Engineer: The target is a membrane protein from Xanthomonadaceae, with this sequence: MAVAEAESASAAPDAATEADYRQSVSKALAKTPGVIRGIWQTQLTLVIDRSGDDAQVWPRICKEVERYPSLRTVRIQLNPRPDHDEPVRWRQCRTF

The starting antibody Fv, numbered sequentially along each chain, is: VH: EVKLVESGGDLVKPGGSLKLSCAASGFTLSDHGMSWVRQTPDKRLEWVATIDDENDLTYYPDSVKGRFTISRDNAKNTLYLQIDSLKSEDTAIYFCARGMDRSGKPYWGQGTSVTVSS VL: DIVMTQSPATLSVTPGDRVSLSCRASQTVYRQLHWYQQKSHESPRLLIKFATKLASGIPSRFSGSGSGSDFTLSINSVEPEDVGVYYCQNTNTPQLTFGGGTKLEIK

In silico complex, binder last:
């Protein structure tokens, strides 16, 4: 068997494994103080509903997302706090 | 006083290129999300580009994707729009805009006119 | 991309009339919907932010209502200076889409 097949299989997660990572992040975010929920709108966009302000929640969100290297550059839509009239924010934890 | 001044609009033939500038004063451009919005001769407003304030993420509608590039030079406090492969439907007045942010107040420039004519 | 649909395209009114302008989004934008007014030879001016909040310096005859996907701009007594084109804008997606506009005219 060629060594390349084993290296290719171990080099990048498959789609099912990536889906598990996304589910793990959503579960963790639902238990994160100041975060109401994290829902994956697409494989590349995570939508956050939150009750805490940006300074409180952003580090906590990124702690969970960055647990998985393949997710650390996803786009995060940070929705306004309930009943607050403030902009939706678009951010990334890492740019690379 | 916050000001946005666009320049670089011109008469250009189809297939040509043009680079628009937006000089910002009264604020630090890199602290805000910035956009280009065009107004076509039929008076429609069309958003054509955004660059965010955090990571310089850029966004475009499908109609201009691959042809338009938004960028900024923070040292010059200036926003740019590179417009390539110009088409007649790109004829418009192009506005530079600071989006609604934590301050809650958007700002628009006066616009610069681009005409694409064969 | 999200589509913002405004109706009517043109609205001809008499001063003092109460008018309503419609904006419909192809998907929910929650309250991330803003209304602009553009008079001839001017840049657009913010009227209503976040669907219902009057922008600074805007007369109280303007009001906004709605959430989700159906929005209304109301003018409870139109004045001659209100002539212009009115646009709604979505900011719930990175695609900051405008509606096609409603032109307000005086008969």
């Amino acid at each position: 068997m060629a060594v390349a097949e084993a290296e290719s299989a171990s080099a990048a997660p498959d789609a099912a494994t990536e889906a598990d990572y996304r589910q793990s992040v959503s579960k963790a975010l639902a238990k994160t103080p100041g975060v109401i929920r994290g829902i994956w709108q697409t494989q590349l966009t995570l939508v956050i509903d939150r009750s805490g302000d940006d300074a409180q929640v952003w580090p906590r969100i990124c702690k969970e997302v960055e647990r998985y290297p393949s997710l650390r550059t996803v786009r995060i839509q940070l929705n306004p706090r309930p009943d607050h009239d403030e902009p939706v924010r678009w951010r990334q934890c890492r740019t690379f | 006083e916050v000001k946005l001044v666009e320049s670089g609009g011109d008469l250009v033939k189809p297939g040509g290129s043009l680079k628009l500038s937006c000089a910002a004063s009264g604020f630090t451009l890199s602290d805000h999300g910035m956009s280009w919005v065009r107004q076509t001769p039929d008076k429609r407003l069309e958003w054509v580009a955004t660059i965010d304030d955090e990571n310089d993420l850029t966004y475009y509608p499908d109609s201009v994707k691959g042809r338009f590039t938004i960028s900024r030079d923070n040292a010059k406090n200036t926003l740019y729009l590179q417009i390539d492969s110009l088409k007649s439907e790109d004829t418009a007045i192009y506005f530079c805009a600071r989006g609604m942010d934590r301050s809650g107040k958007p700002y628009w420039g006066q616009g610069t006119s681009v005409t694409v004519s064969s | 991309d999200i589509v913002m649909t405004q109706s009517p395209a043109t609205l001809s009114v008499t001063p003092g009339d109460r008018v309503s302008l419609s904006c419909r989004a192809s998907q929910t934008v929650y309250r991330q919907l803003h209304w602009y007014q553009q008079k001839s030879h001017e840049s657009p001016r913010l009227l209503i932010k976040f669907a219902t909040k009057l922008a600074s310096g805007i007369p109280s005859r303007f009001s906004g209502s709605g959430s989700g996907s159906d929005f209304t701009l109301s003018i409870n007594s139109v004045e001659p200076e209100d002539v212009g084109v009115y646009y709604c804008q979505n900011t719930n997606t990175p695609q900051l889409t405008f509606g096609g506009g409603t032109k307000l005219e005086i008969k």

Analyst: Every structure and binding effect here is computed, not measured.

Engineer: Light-chain Thr93, in CDR-L3, grazes the target's Trp90. Is the T93Y mutant predicted to be a stronger binder than the starting design?

Analyst: No, a weaker one. It has no reliable pose, so the cause is unclear, though the ring may be too bulky there.

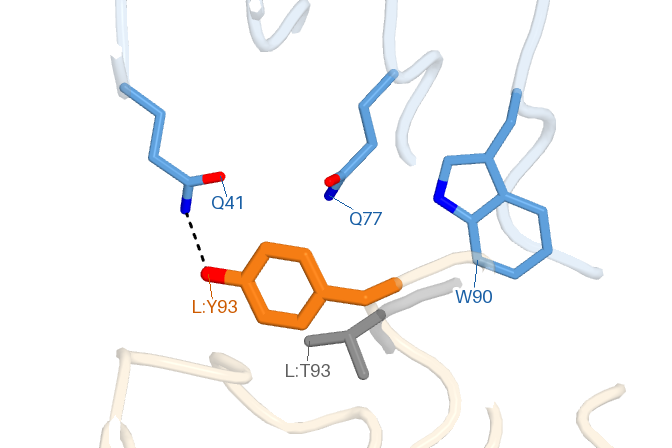
Light-chain T93Y near the target's Gln41, Gln77 and Trp90, with the old side chain gray, the new one orange and target residues blue. Each close-up shows one of several predicted models, with close polar atoms joined by dashes; the text counts only contacts that most of the models share.

Engineer: Light-chain Lys53, in CDR-L2, forms a salt bridge with the target's Asp85, and light-chain Thr91 brushes its Val88. Is predicted binding preserved, improved or reduced following K53H with T91L?

Analyst: Reduced, again without a trustworthy pose. Histidine is shorter than lysine and mostly neutral, so it may give up the bridge, but the leucine could also be responsible.

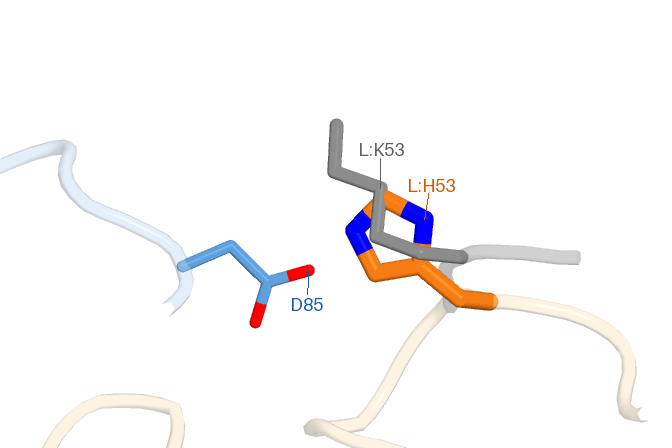
Light-chain K53H beside the target's Asp85.

Engineer: Light-chain Phe50 rests against the target's Asp85 and Glu86, and light-chain Pro94 against its Trp90. With F50P and P94L, is binding modelled as tighter or looser?

Analyst: Looser, and the model cannot place the antibody with confidence. Two packing residues change together, so either could matter.

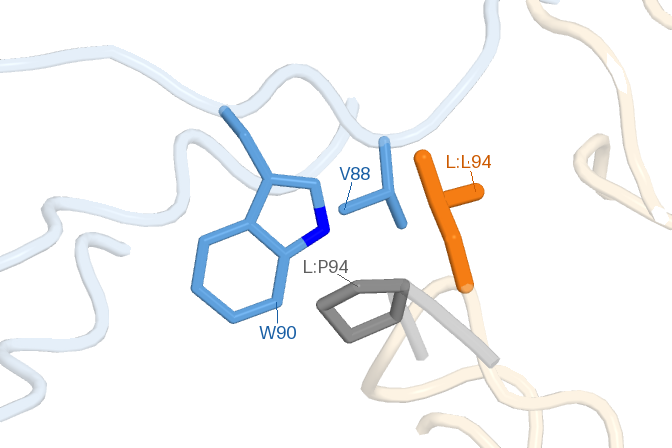
Light-chain P94L with the target's Val88 and Trp90.

Engineer: Light-chain Leu96, in CDR-L3, makes no lasting target contact. Is the L96K mutant predicted to bind more strongly?

Analyst: Yes, and it becomes the current lead. Lys96 just reaches the target's Trp90, and heavy-chain Asn55 gains packing against its Gln92. Lysine can lie favorably along an aromatic ring, but so faint a contact is only a tentative explanation.

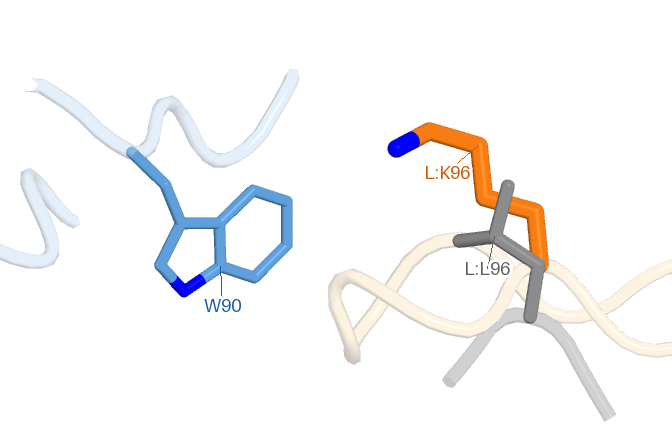
Light-chain L96K near the target's Trp90.

Engineer: Heavy-chain Leu57, in CDR-H2, lies against the target's Gln92, and heavy-chain Met100 skims its Pro87. What happens to predicted binding following L57P with M100Y?

Analyst: It is preserved, so the current lead stays. Pro57 only grazes the target's Trp90 and Gln92, and heavy-chain Asn55 loses its Gln92 packing. Meanwhile Tyr100 settles against Pro87, and heavy-chain Tyr59 packs against Trp90 and hydrogen-bonds to its backbone. Gains and losses may cancel.

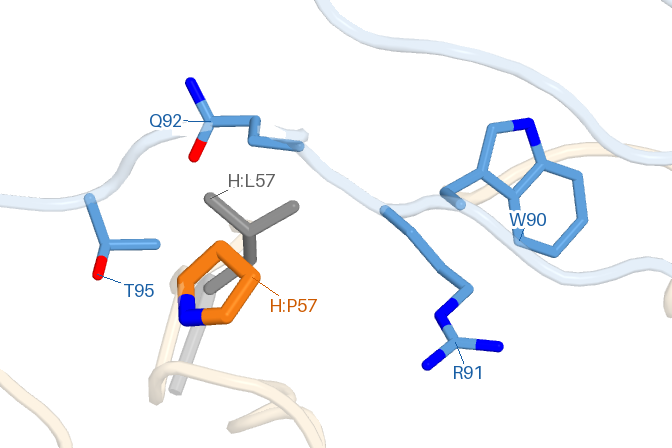
Heavy-chain L57P among the target's Trp90, Arg91, Gln92 and Thr95.

Engineer: Light-chain Asn92 lightly touches the target's Val88 and Trp90, where light-chain Pro94 also packs. Do N92Y and P94A tighten or loosen modelled binding?

Analyst: They tighten it, and both are kept. Tyr92 hydrogen-bonds through its backbone to the target's Gln77, and both packs against and hydrogen-bonds to Asn79. Ala94 still covers Trp90. Heavy-chain Thr58 gains a backbone hydrogen bond to Arg75, and heavy-chain Tyr59 gains Trp90 packing. Tyrosine's reach and polar tip plausibly help, but neither edit is tested alone.

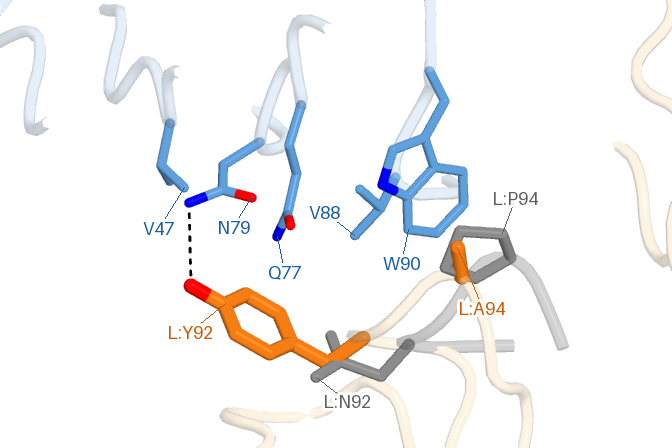
Light-chain N92Y and P94A with the target's Val47, Gln77, Asn79, Val88 and Trp90.

Engineer: Light-chain Lys53 still pairs with the target's Asp85, and light-chain Thr93 grazes its Trp90. Is the K53R and T93Y mutant predicted to be stronger?

Analyst: No, far weaker. Arg53 touches Asp85 without the salt bridge, and Tyr93 adds no real packing. At the target's Arg75, heavy-chain Leu57 loses its packing and heavy-chain Tyr59 its hydrogen bond. Keeping a charge does not guarantee keeping a bridge, although T93Y, unfavorable alone earlier, may explain much of the drop.

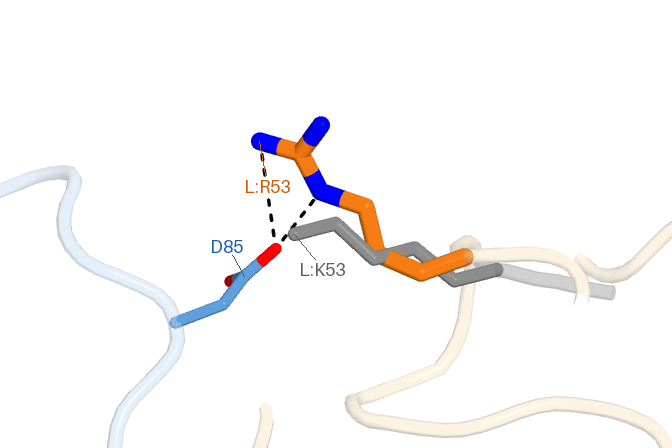
Light-chain K53R beside the target's Asp85.

Engineer: Heavy-chain Asp52 only brushes the target's Trp90, and heavy-chain Gly99 has no stable contact. How does predicted binding respond to D52I with G99D?

Analyst: It improves, and both carry forward. Ile52 packs against Trp90, while Asp99 stays out of contact. Heavy-chain Arg102 gains a salt bridge to the target's Asp54, and heavy-chain Asn55 loses its Gln92 packing. A hydrocarbon side chain probably suits the indole ring better than a carboxylate, though Asp99 could contribute indirectly.

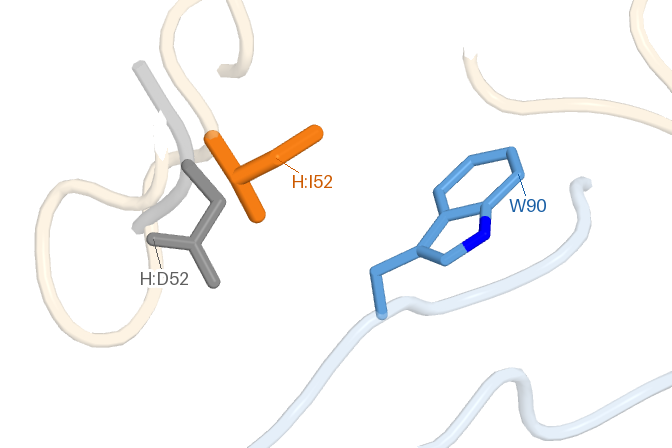
Heavy-chain D52I next to the target's Trp90.

Engineer: With heavy-chain Ile52 now against the target's Trp90, does I52V bind more tightly or more loosely in the model?

Analyst: More tightly, making it the current lead. Valine keeps the same contact with one carbon fewer. It may fit more comfortably, but the contacts do not explain the gain.

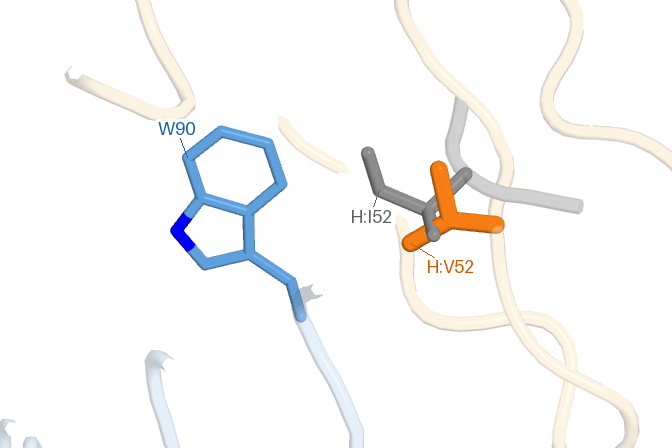
Heavy-chain I52V next to the target's Trp90.

Engineer: Heavy-chain Asp53 packs against the target's Arg91 and forms a salt bridge with it. Is D53S expected to be a stronger binder?

Analyst: No, a weaker one. Ser53 makes no lasting contact. Heavy-chain Glu54 picks up a bridge to the target's Arg89, while heavy-chain Arg102 comes near the like-charged Arg81. Losing an acid beside this basic strand is the likely cost.

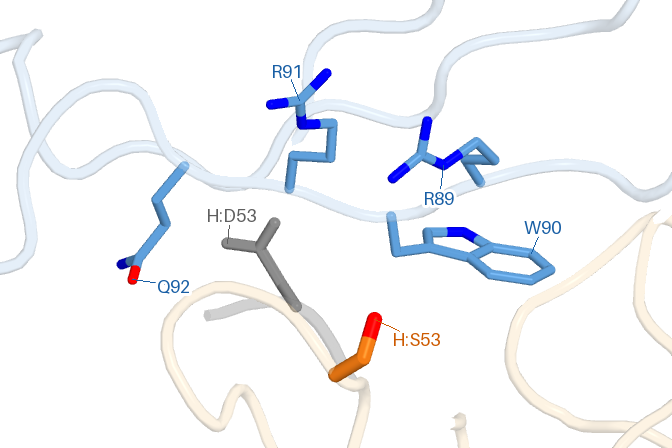
Heavy-chain D53S with the target's Arg89, Trp90, Arg91 and Gln92.

Engineer: Heavy-chain Glu54 makes only glancing contact with the target's Arg91, as light-chain Thr93 does with Trp90. Is predicted binding preserved following heavy-chain E54P with light-chain T93L?

Analyst: It is greatly reduced, with no dependable pose. Proline could distort CDR-H2, and leucine could crowd position 93, as tyrosine may. Their effects cannot be separated.

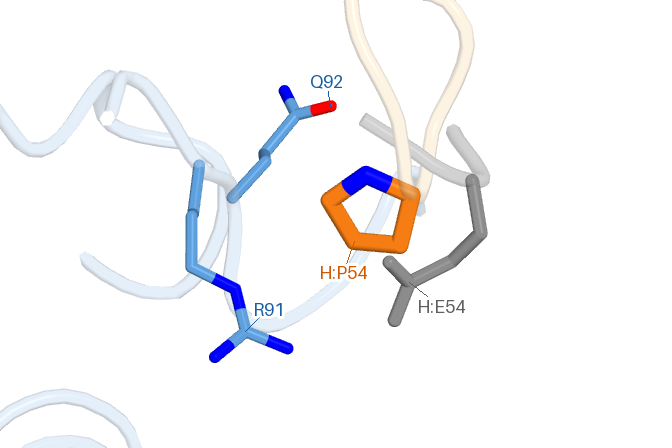
Heavy-chain E54P laid onto the earlier design's pose, near the target's Arg91 and Gln92.

Engineer: Heavy-chain Leu57 now packs against the target's Arg75, Trp90, Arg91 and Gln92, while heavy-chain Glu54 skims Arg91. Do E54Y and L57Y give tighter or looser modelled binding?

Analyst: Looser, despite new contacts. Tyr54 hydrogen-bonds to the target's Trp58 and packs against it and Arg91. Tyr57 trades Arg75 packing for a hydrogen bond. However, heavy-chain Thr58 loses its backbone bond to Arg75, and heavy-chain Asp53 and Tyr59 lose packing against Arg91 and Arg75, respectively. The two rings may push the loop out of position.

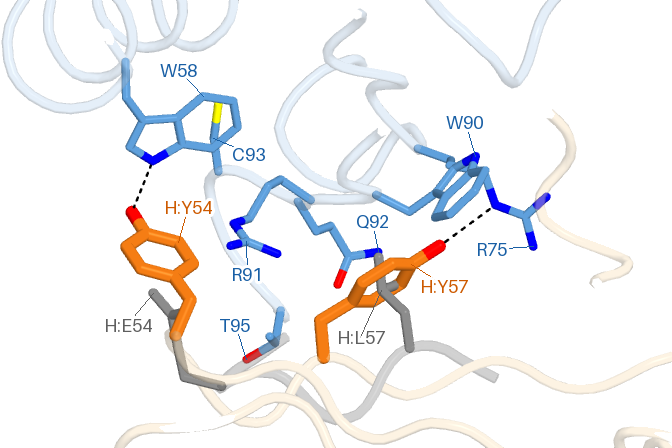
Heavy-chain E54Y and L57Y with target residues including Trp58, Arg75, Trp90, Arg91 and Gln92.

Engineer: Heavy-chain Val52 rests on the target's Trp90, and heavy-chain Tyr59 on both Trp90 and Arg75. Is the V52L and Y59R mutant predicted to be stronger?

Analyst: No, much weaker. Leu52 retains its contact, but Arg59 leaves Trp90 and puts a positive charge beside Arg75. The backbone bond from heavy-chain Thr58 disappears, as does some Arg91 packing. Repulsion is a plausible cause, though the larger leucine may contribute.

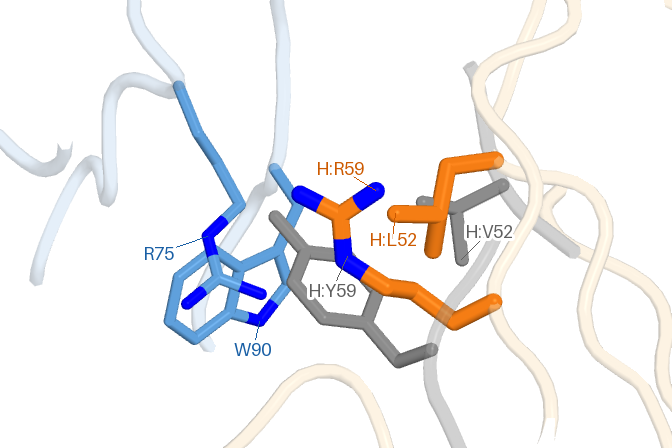
Heavy-chain V52L and Y59R with the target's Arg75 and Trp90.

Engineer: Heavy-chain Leu57 spans the target's Arg75 and the stretch from Trp90 to Gln92. What does L57G alone do to predicted binding?

Analyst: It reduces it sharply. Gly57 merely brushes Gln92, and heavy-chain Asp53 loses its packing and salt bridge with Arg91. Glycine probably leaves a gap and loosens the loop. Proline, tolerated alongside M100Y in an earlier lead, at least offers some bulk and rigidity.

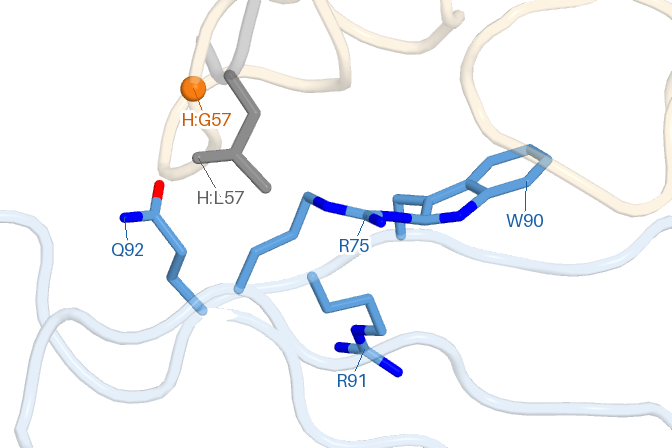
Heavy-chain L57G with the target's Arg75, Trp90, Arg91 and Gln92.

Engineer: Heavy-chain Tyr59 lies against the target's Arg75 and Trp90, and heavy-chain Asp101 grazes its Pro87. With Y59L and D101N, is modelled binding tighter or looser?

Analyst: Far looser. Both new residues keep those partners, but heavy-chain Thr58 loses its backbone bond to Arg75, and heavy-chain Asp53 loses Arg91 packing while gaining a bridge to Arg89. A flat ring at 59 may seat the loop better than leucine or arginine, though removing Asp101's charge could also matter.

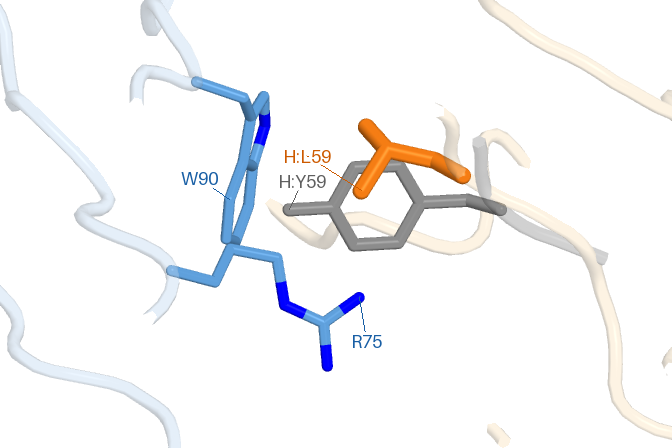
Heavy-chain Y59L with the target's Arg75 and Trp90.

Engineer: Neither heavy-chain Pro106 nor light-chain Tyr30, in CDR-L1, holds a steady target contact. Is the P106V and Y30R mutant predicted to be stronger?

Analyst: Yes, and it becomes the current lead. Arg30 forms a salt bridge with the target's Asp49, while Val106 remains out of contact. The new pairing may outweigh heavy-chain Arg102 approaching the target's Arg81, but an indirect effect of the valine remains possible.

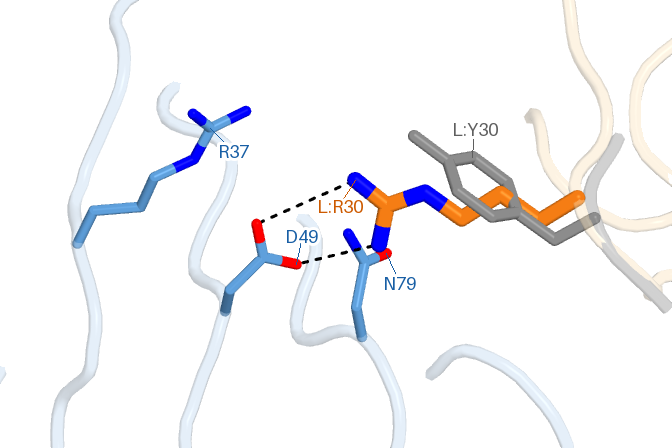
Light-chain Y30R near the target's Arg37, Asp49 and Asn79.

Engineer: Light-chain Phe50 covers the target's Asp85, Glu86 and Pro87. Is predicted binding preserved, improved or reduced following F50Y?

Analyst: Preserved, so phenylalanine stays. Tyr50 keeps Asp85 and Glu86 but loses Pro87, and heavy-chain Arg102 sits near the target's Arg89 instead of Arg81. The hydroxyl gains no hydrogen bond, suggesting the ring does the work.

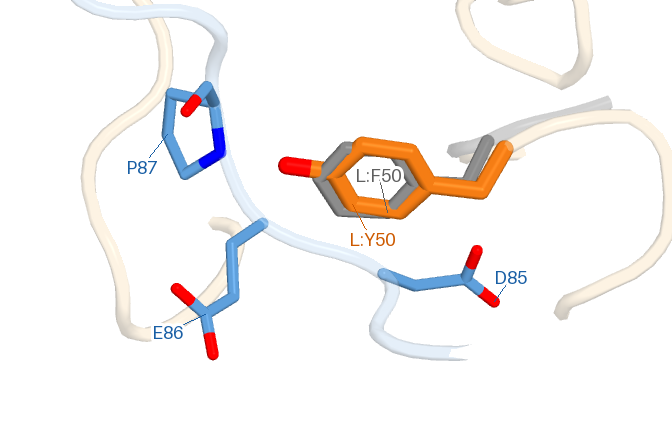
Light-chain F50Y with the target's Asp85, Glu86 and Pro87.

Engineer: Which design is best overall?

Analyst: The one carrying heavy-chain D52V, G99D and P106V with light-chain Y30R, N92Y, P94A and L96K. It has a confidently modelled interface and is predicted to bind far better than the start. Its sequence is: VH: EVKLVESGGDLVKPGGSLKLSCAASGFTLSDHGMSWVRQTPDKRLEWVATIVDENDLTYYPDSVKGRFTISRDNAKNTLYLQIDSLKSEDTAIYFCARDMDRSGKVYWGQGTSVTVSS VL: DIVMTQSPATLSVTPGDRVSLSCRASQTVRRQLHWYQQKSHESPRLLIKFATKLASGIPSRFSGSGSGSDFTLSINSVEPEDVGVYYCQNTYTAQKTFGGGTKLEIK

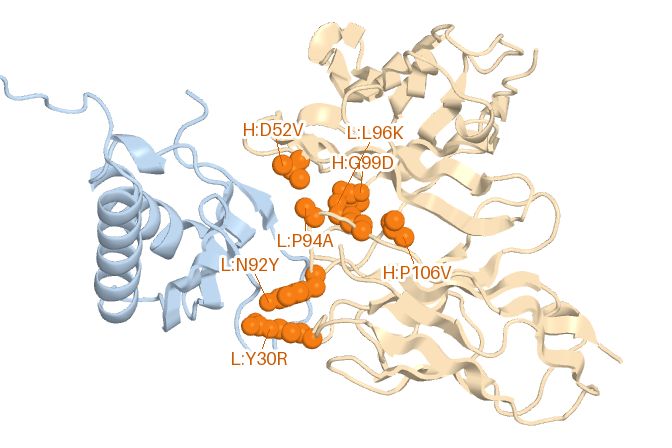
The whole final complex, with the target pale blue, the binder pale orange and side chains that differ from the start as orange spheres.

Engineer: What does this target want from a binder?

Analyst: The predictions favor close packing around the target's Trp90, from heavy-chain Val52, Leu57 and Tyr59 and light-chain Ala94 and Lys96. They suggest a small branched hydrophobe at heavy-chain 52, a medium one at 57 and an aromatic ring at 59, with heavy-chain Thr58's backbone bonded to the target's Arg75. Light-chain Tyr92 supplies hydrogen bonds to Gln77 and Asn79, and either phenylalanine or tyrosine at light-chain 50 covers Asp85 and Glu86.

They also favor positive side chains facing the target's acids: light-chain Arg30 at Asp49, light-chain Arg31 and Lys53 at Asp85, and heavy-chain Arg102 at Glu86, despite nearby Arg81. Heavy-chain Asp53 appears worth keeping, although its Arg91 bridge is not evident in the final model.

They disfavor glycine at heavy-chain 57 and bulk at light-chain 93. With less certainty, because those edits come in pairs, they also argue against replacing light-chain Lys53, placing a positive charge beside the target's Arg75, and putting proline at heavy-chain 54 or tyrosines at both 54 and 57.